Side-chain swaps in a minibinder against chorismate mutase

The target was chorismate mutase from Tissierellia, possibly a single domain of it: MIAIRGAITIENDTKEEVFKASKELIQEIVKRNSIDEKNIISIITTCTKDIRSAYPGPGIRDANIDVPILSMQEMDVEGALNLCIRFILHVDKDIVPKHVYLKKAVGLRPDYKEDN

The starting design was an 82-residue minibinder: SSSDDYFFTGTIAFDDFDEVTLVEATVVADDAEDFDEDKDEVLSLFRAMFEAEGYTVSYTVSENPDGEYVATITVERVDSNS

Predicted starting complex, target first:
Amino acid sequence: MIAIRGAITIENDTKEEVFKASKELIQEIVKRNSIDEKNIISIITTCTKDIRSAYPGPGIRDANIDVPILSMQEMDVEGALNLCIRFILHVDKDIVPKHVYLKKAVGLRPDYKEDN
Amino acid sequence: SSSDDYFFTGTIAFDDFDEVTLVEATVVADDAEDFDEDKDEVLSLFRAMFEAEGYTVSYTVSENPDGEYVATITVERVDSNS
């Protein structure tokens, strides 16, 4: 059992942007790790305090992933990346995780690939 | 049983490398059976997510002024001094 992480940012706090970004992030995580829904036990989603328009969950479901989704708030830390959505996937597959950072979230792990 | 069930309140903290440092979650229910089921489900998920990664999962149980059962579930990274 492994944990796979991901993060993405949005430009404006709207339901459309939250859902679209959440779908894009989960699809990239699934693709890069070569997993499917049945490998996913659960997903923790977090949003920074400045995202209030929607939960990420509906965007994940729009990607045809129907697993337990837990929504939490990221701790409000001065200087932290704004308008950021993060996922932590618990996956029942014996692989080396490939974490995914999209849009401005690439700055969270500059040691990962820049080309997304 | 809904997959969009956001039935608990909590916060999560990350370090500069997108690693979890703390999770604090609260489970509340007014019925003891529902409370035990919800608490055990969240504990099982957090243990599956975090204990294999070297985190410690713990909880406390109390009752709030409205007579509801409350569990405060904490996930902490075992860092420094190890």
């Amino acid at each position: 059992m492994i944990a796979i992480r991901g993060a993405i940012t949005i430009e404006n706090d709207t339901k459309e942007e939250v859902f679209k970004a959440s779908k894009e992030l989960i699809q990239e995580i699934v693709k890069r790790n070569s997993i499917d829904e049945k490998n996913i036990i659960s997903i923790i989603t977090t949003c920074t305090k400045d995202i209030r328009s929607a939960y990420p969950g509906p965007g994940i479901r729009d990607a045809n992933i129907d697993v337990p989704i837990l929504s939490m708030q990221e701790m409000d830390v001065e200087g932290a990346l704004n308008l950021c959505i993060r996922f932590i996937l618990h996956v029942d597959k014996d692989i080396v995780p490939k974490h995914v950072y999209l849009k401005k979230a690439v700055g969270l792990r500059p040691d990962y690939k820049e080309d997304n | 049983s809904s997959s969009d069930d956001y039935f608990f309140t909590g916060t999560i903290a990350f370090d500069d490398f997108d690693e979890v440092t703390l999770v604090e979650a609260t489970v509340v229910a007014d019925d003891a059976e529902d409370f035990d089921e919800d608490k055990d489900e969240v504990l099982s998920l957090f243990r599956a997510m975090f204990e294999a990664e070297g985190y410690t999962v713990s909880y406390t149980v109390s009752e709030n002024p409205d007579g509801e059962y409350v569990a405060t579930i904490t996930v902490e990274r075992v860092d420094s001094n190890s």

All structures and binding effects described here were computed, and none was measured.

The first variant, Tyr6His/Phe46Arg/Phe50Leu, was predicted to bind more weakly than the starting design. On the binder's first strand, Tyr6 had rested against target Tyr55 and Ser71 and hydrogen-bonded to the Gly57 backbone. From the binder's helix, Phe46 and Phe50 had covered target Leu70 and Ile44. The variant could not be placed reliably. Putting a charge against a greasy surface while shrinking other rings may have cost too much, and the starting design remained the running best.

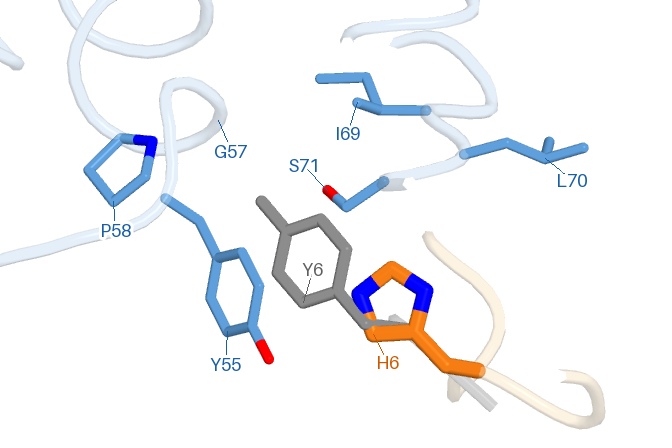
Tyr6His near target Tyr55, Gly57 and Ser71, with the old side chain gray, the new one orange and target residues blue. These views use one predicted model apiece and draw its polar contacts as dashes; the description keeps to bonds found in a majority of the models.

Asp18Lys/Glu53Asp was predicted to be harmful and was dropped. Binder Asp18, in a loop, had formed a salt bridge with target Arg86 and a hydrogen bond with Tyr101, whereas Glu53, also in a loop, had no lasting contact. No dependable complex emerged. The charge reversal beside an arginine was the likelier cause, though it was not tested alone.

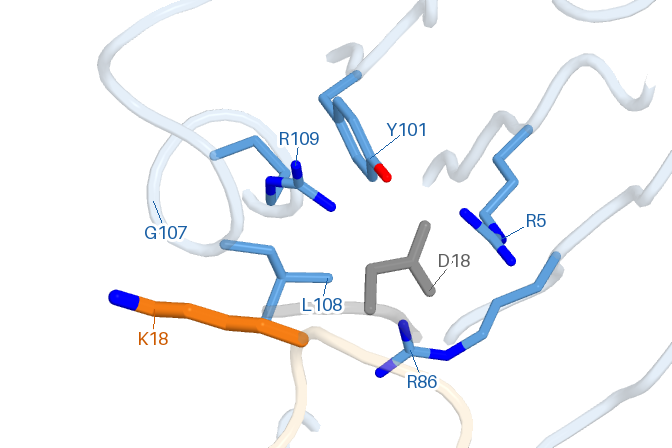
Asp18Lys with target Arg5, Arg86, Tyr101 and Arg109.

With Asp4Arg/Phe14Tyr, the design was predicted to bind more tightly. On the binder's second strand, Tyr14 kept the old ring's contacts with target Thr46, Glu74 and Arg86 and added a hydrogen bond to Thr46. In the opening loop, Arg4 grazed target Arg61 and Val67 through Ile69, where aspartate had made no steady contact, and binder Ser3 engaged target Asp66 and Val67 more closely. The new hydroxyl plausibly suited its partly polar surroundings, but either swap could have contributed. Both entered the running best.

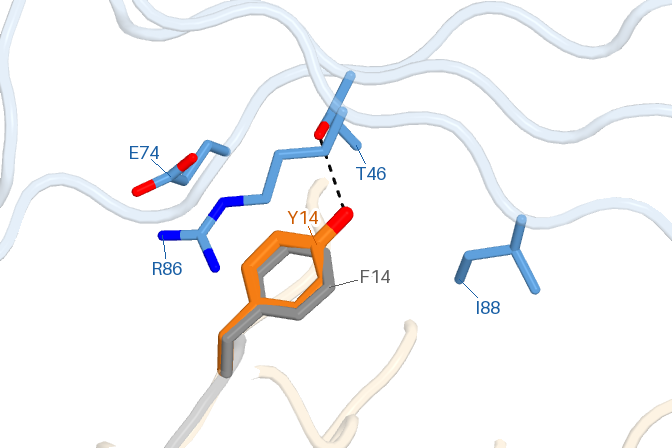
Phe14Tyr among target Thr46, Glu74, Arg86 and Ile88.

Ile12Ser was predicted to bind far more weakly and was discarded. On the second strand, binder Ile12 had leaned on target Thr46 and Met72 while its backbone paired with Gln73 and Met75. With serine, the binding mode became uncertain. Serine can make the same backbone bonds, so the lost hydrophobic bulk, and perhaps isoleucine's preference for strands, probably mattered.

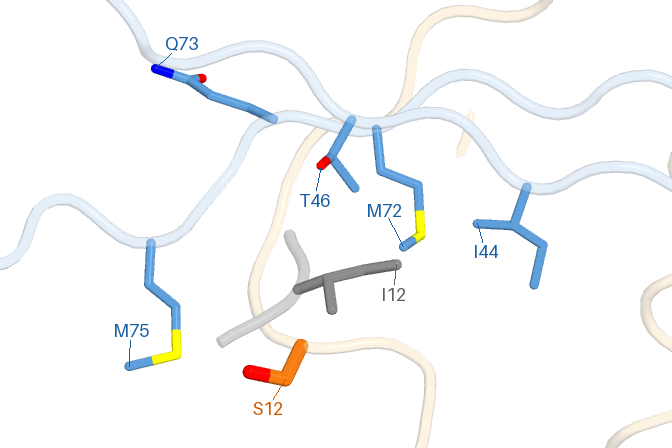
Ile12Ser beside target Thr46, Met72, Gln73 and Met75.

Tyr14Asp/Glu53Gln was also predicted to be very harmful, and neither swap was kept. Binder Glu53 had only brushed target Ala3, but Tyr14 had bonded to target Thr46 and lain against Glu74 and Arg86. The variant found no convincing position on the target. Aspartate would have removed the ring and brought a negative charge near target Glu74, which may explain the loss.

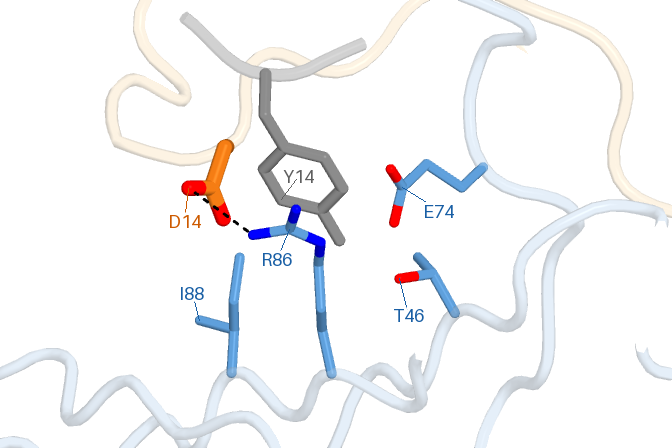
Tyr14Asp with target Thr46, Glu74 and Arg86.

For Arg4Trp/Tyr6Asn/Asp18Trp, the prediction was much weaker binding. Binder Arg4 had made only glancing contacts, while Tyr6 had covered target Leu70 and paired through its backbone with Ile69 and Ser71. Binder Asp18 had bridged to target Arg86 and hydrogen-bonded to Arg5 and Tyr101. No trustworthy complex remained to separate the effects, although losing both the acid and the cover over target Leu70 seemed costly. The running best stood.

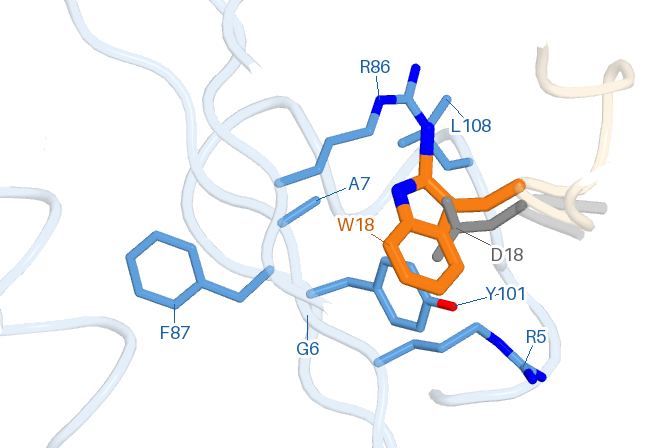
Asp18Trp near target Arg5, Arg86 and Tyr101.

Phe17Asp was predicted to be helpful and was carried forward. The binder's loop phenylalanine had touched target Asp111, whereas the aspartate hydrogen-bonded through its backbone to target Arg109. An acid may suit this arginine-rich area better than a greasy ring. No new salt bridge appeared, however, and Phe17 had made that same backbone bond in the starting design, so the explanation was tentative.

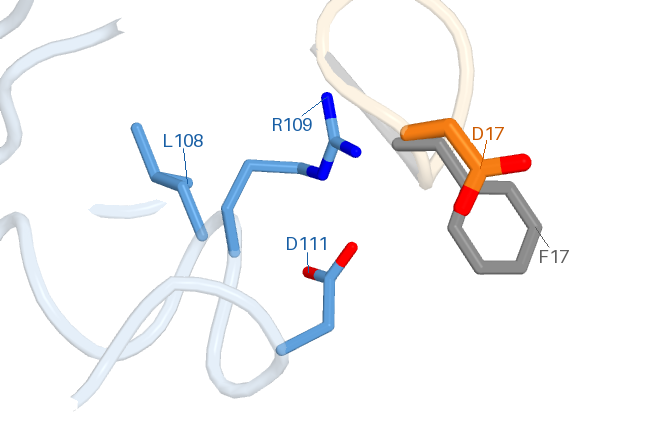
Phe17Asp beside target Leu108, Arg109 and Asp111.

The variant Ile73Val was predicted to bind much more weakly and was set aside. Neither residue, on the binder's fifth strand, made steady contact with the target. Elsewhere, binder Ser3 merely exchanged a backbone hydrogen bond to target Asp66 for a side-chain one. The contacts did not explain the result, although an effect on the binder's own fold was possible.

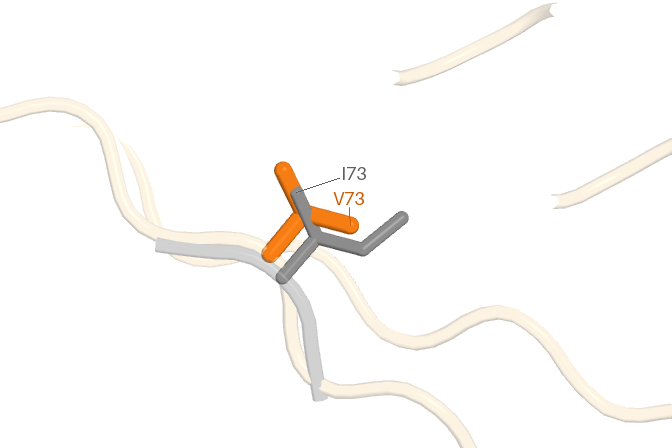
Ile73Val, with no target residue close enough to be drawn.

Tighter binding was predicted for Phe8Leu/Met49Thr, which became the running best. On the first strand, binder Leu8 preserved the contacts with target Leu70 and Met72 and the backbone pairing with Ser71. In the helix, Thr49 still met target Ile44 and His90 but no longer reached Ile88. Binder Leu45 now settled against target Ser42 and Ile44, and Ser3 gained a hydrogen bond to target Asp66, while Thr11 left target Gln73. The smaller side chains may have let the helix sit better, though neither could be credited alone.

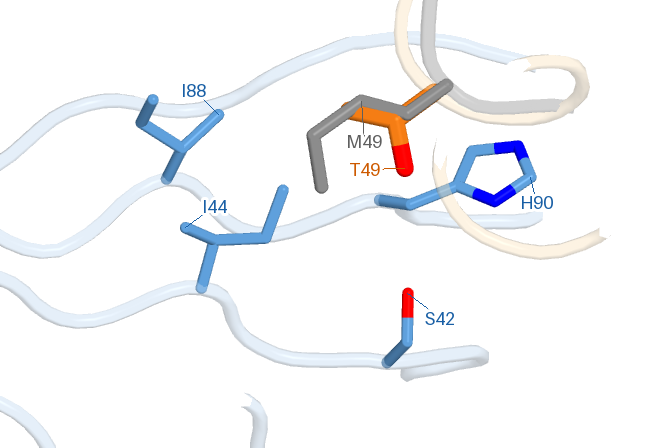
Met49Thr with target Ser42, Ile44, Ile88 and His90.

Tyr6Phe/Leu8Met/Leu45Arg was predicted to be harmless, with about the same binding, and was not adopted. Binder Phe6 and Met8 reproduced the earlier strand contacts along target Ile69 to Met72, suggesting that related hydrophobic residues could serve there. In the helix, Arg45 only skimmed the target, where leucine had fitted against Ser42, Ile44 and Leu70. Binder Ser3 lost its hydrogen bonds to target Asp66, but binder Asp5 and Phe46 picked up target Ile69 and Met72, respectively, perhaps in compensation.

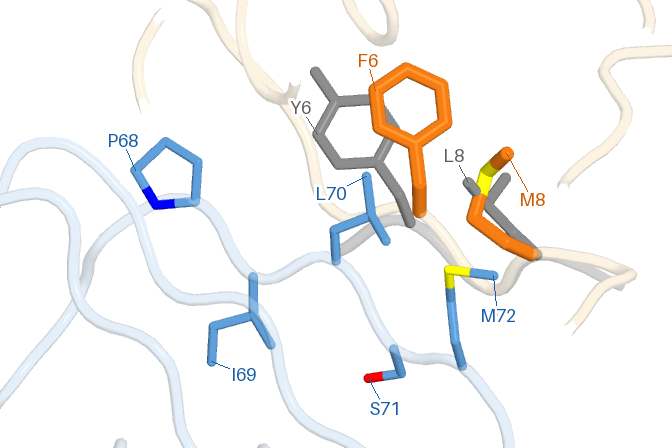
Tyr6Phe and Leu8Met along target Ile69, Leu70, Ser71 and Met72.

Phe7Trp/Asp18His was predicted to be strongly harmful and went no further. On the first strand, binder Trp7 touched target Tyr55 and Ser71, as phenylalanine had. His18 stayed against target Tyr101 and bonded to the backbones of Leu108 and Arg109, but gave up aspartate's salt bridges to Arg5 and Arg86 and its hydrogen bond to Tyr101. Binder Gly10 gained backbone pairing with target Gln73. The new bonds apparently could not replace the charge pairing, although the larger Trp7 could have shared the blame.

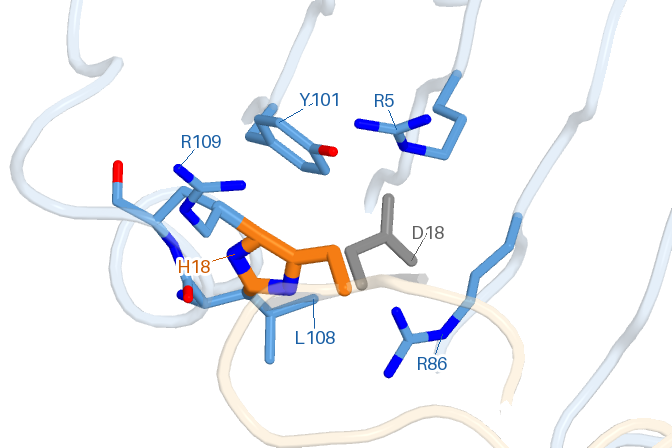
Asp18His among target Arg5, Arg86, Tyr101, Leu108 and Arg109.

Arg4Ile/Leu8Ala/Phe46Ala was predicted to bind far more weakly, leaving the running best unchanged. Binder Ile4 lost the backbone pairing with target Ile69, and Ser3 loosened its hold on target Asp66 and Val67. Ala8 scarcely reached target Leu70 and Met72, and Ala46 lost touch with Ile44 and Leu70. The alanines probably left this hydrophobic surface poorly covered, despite the return of the pairing between binder Gly10 and target Gln73.

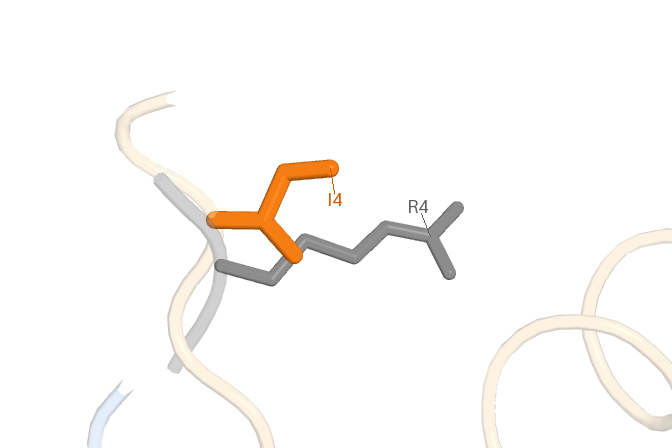
Arg4Ile, shown without any target residues.

Ser3Gly made little difference to predicted binding and was not kept. In the binder's opening loop, serine had lain along target Asp66, Val67 and Pro68 and bonded to Asp66 through both side chain and backbone. Glycine retained only the backbone bond, and binder Thr49 also slipped off target His90. The serine's side-chain contacts seemed dispensable, perhaps because hydrogen bonds near a flexible chain end compete with water.

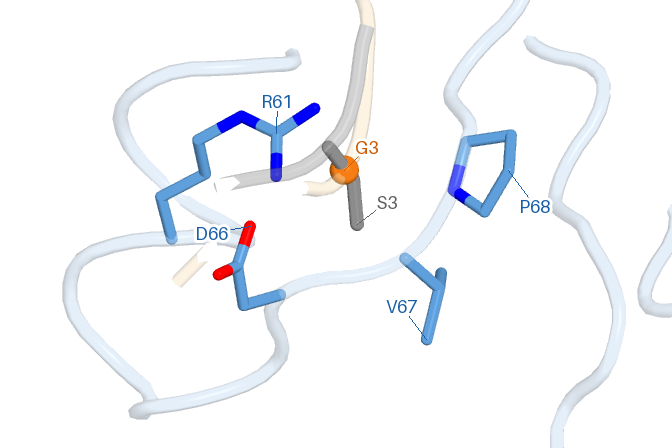
Ser3Gly beside target Asp66, Val67 and Pro68.

The combination Ile12Met/Leu45Ile/Ala48Glu was predicted to bind more tightly and became the running best. Binder Met12 kept the contacts with target Thr46 and Met72 and the backbone pairing with Gln73 and Met75. In the helix, Ile45 still covered target Ser42, Ile44 and Leu70, while Glu48 kept a backbone bond to target His90 and also lay against it. Binder Leu8 and Ala25 lost target Met72, and Phe7 lost Ser71. The longer reach of Glu48 or a subtly better hydrophobic fit may have helped, but the contacts did not settle which.

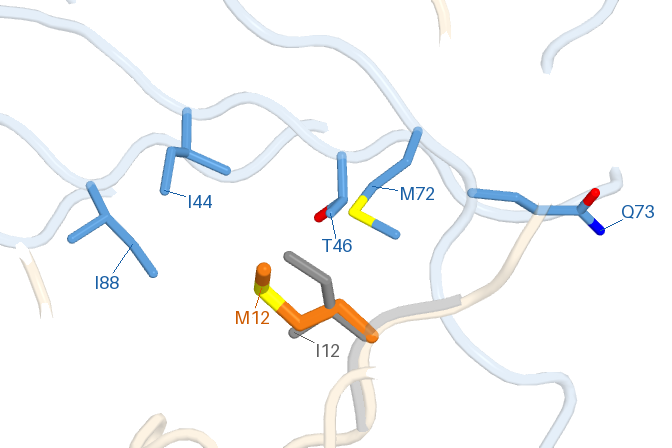
Ile12Met near target Ile44, Thr46, Met72 and Gln73.

A large loss of binding was predicted for Met12His/Glu24Tyr, and it was dropped. Binder Met12 had nestled against target Thr46 and Met72, while Glu24, on the third strand, had only grazed Met72. The complex could no longer be modelled with confidence. Together with the serine result, this suggested that binder position 12 disliked polar side chains, although Tyr24 may have contributed.

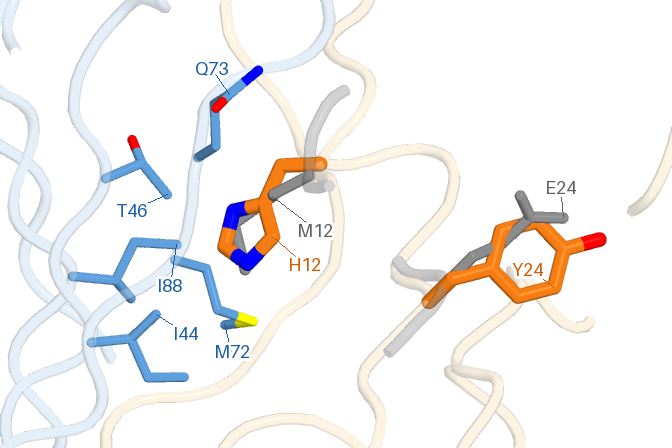
Met12His with target Ile44, Thr46 and Met72.

Arg4Pro/Tyr14Phe/Phe50Tyr was predicted to bind more weakly and was not retained. Binder Pro4 kept the backbone pairing with target Ile69 and added contacts with Arg61 and Pro68. Phe14 touched target Thr46 and Ile88 as well as Glu74 and Arg86, but could not hydrogen-bond to Thr46. In the helix, Tyr50 made only faint contact with target Ile44 and Ile88, and Thr49 lost Ile44. Binder Leu8 and Met12 gained target Met72 and Ile44, respectively. A hydroxyl may have been useful at binder position 14 and awkward at the greasier position 50, though these effects were not separated.

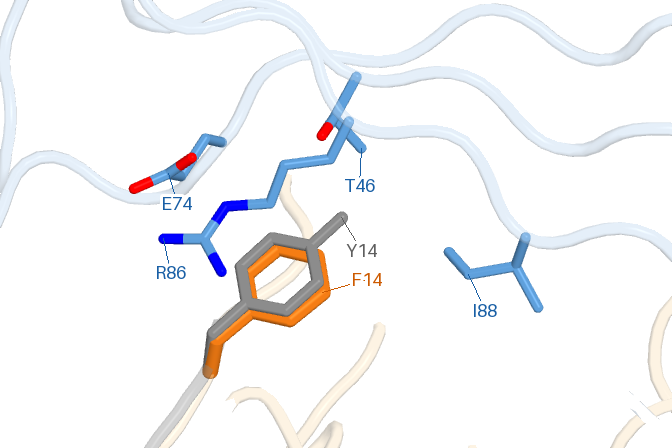
Tyr14Phe among target Thr46, Glu74, Arg86 and Ile88.

Ser2Met/Phe46Ser was predicted to be very harmful and was discarded. Binder position 2, in the opening loop, only brushed target Asp66 with either side chain. Ser46 hardly reached target Leu70 and no longer met Ile44, both of which phenylalanine had covered. Binder Leu8 and Thr11 regained target Met72 and Gln73, respectively, but losing the ring probably outweighed this, in keeping with the variants carrying Arg46 and Ala46.

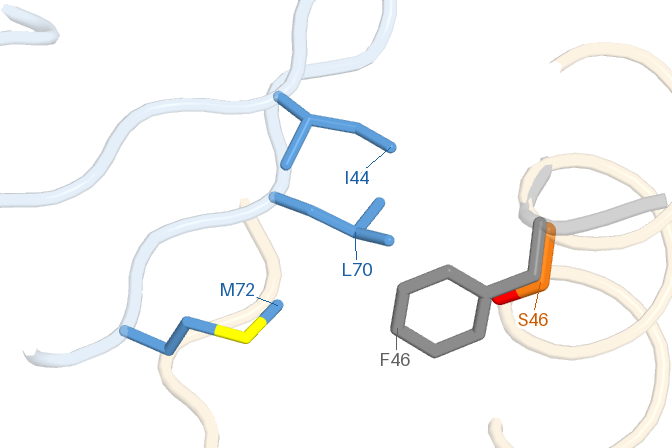
Phe46Ser near target Ile44, Leu70 and Met72.

The best design overall carried Asp4Arg/Phe8Leu/Ile12Met/Phe14Tyr/Phe17Asp/Leu45Ile/Ala48Glu/Met49Thr. It was predicted to bind far more tightly than the starting design, with a confidently modelled interface.

Its sequence was: SSSRDYFLTGTMAYDDDDEVTLVEATVVADDAEDFDEDKDEVLSIFRETFEAEGYTVSYTVSENPDGEYVATITVERVDSNS

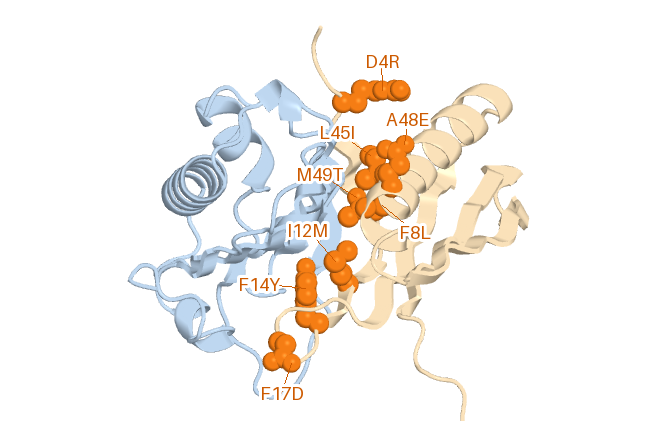
The final complex, with the target pale blue, the binder pale orange and side chains that differ from the start as orange spheres.

The predictions favored a binder that paired its backbone with target Ile69, Ser71, Gln73 and Met75 and covered the hydrophobic surface around target Ile44, Leu70, Met72 and Ile88. On the binder's strands, that meant an aromatic ring at position 6, leucine or a similar residue at 8, and methionine or isoleucine at 12. On its helix, it meant phenylalanine at 46 and 50, with Ile45 and Thr49 alongside and Glu48 against target His90. At the polar end, the predictions favored binder Tyr14 bonding to target Thr46, Asp18 meeting target Arg5, Arg86 and Tyr101, and aspartate over phenylalanine at binder position 17.

Much of this evidence came from combined swaps. It argued against replacing the acid at binder position 18, removing the ring at 14, placing polar residues at 12, or using small or charged ones at 46. The side chain of binder Ser3 appeared expendable, whereas the predictions favored keeping binder Ile73 even though it made no steady contact with the target.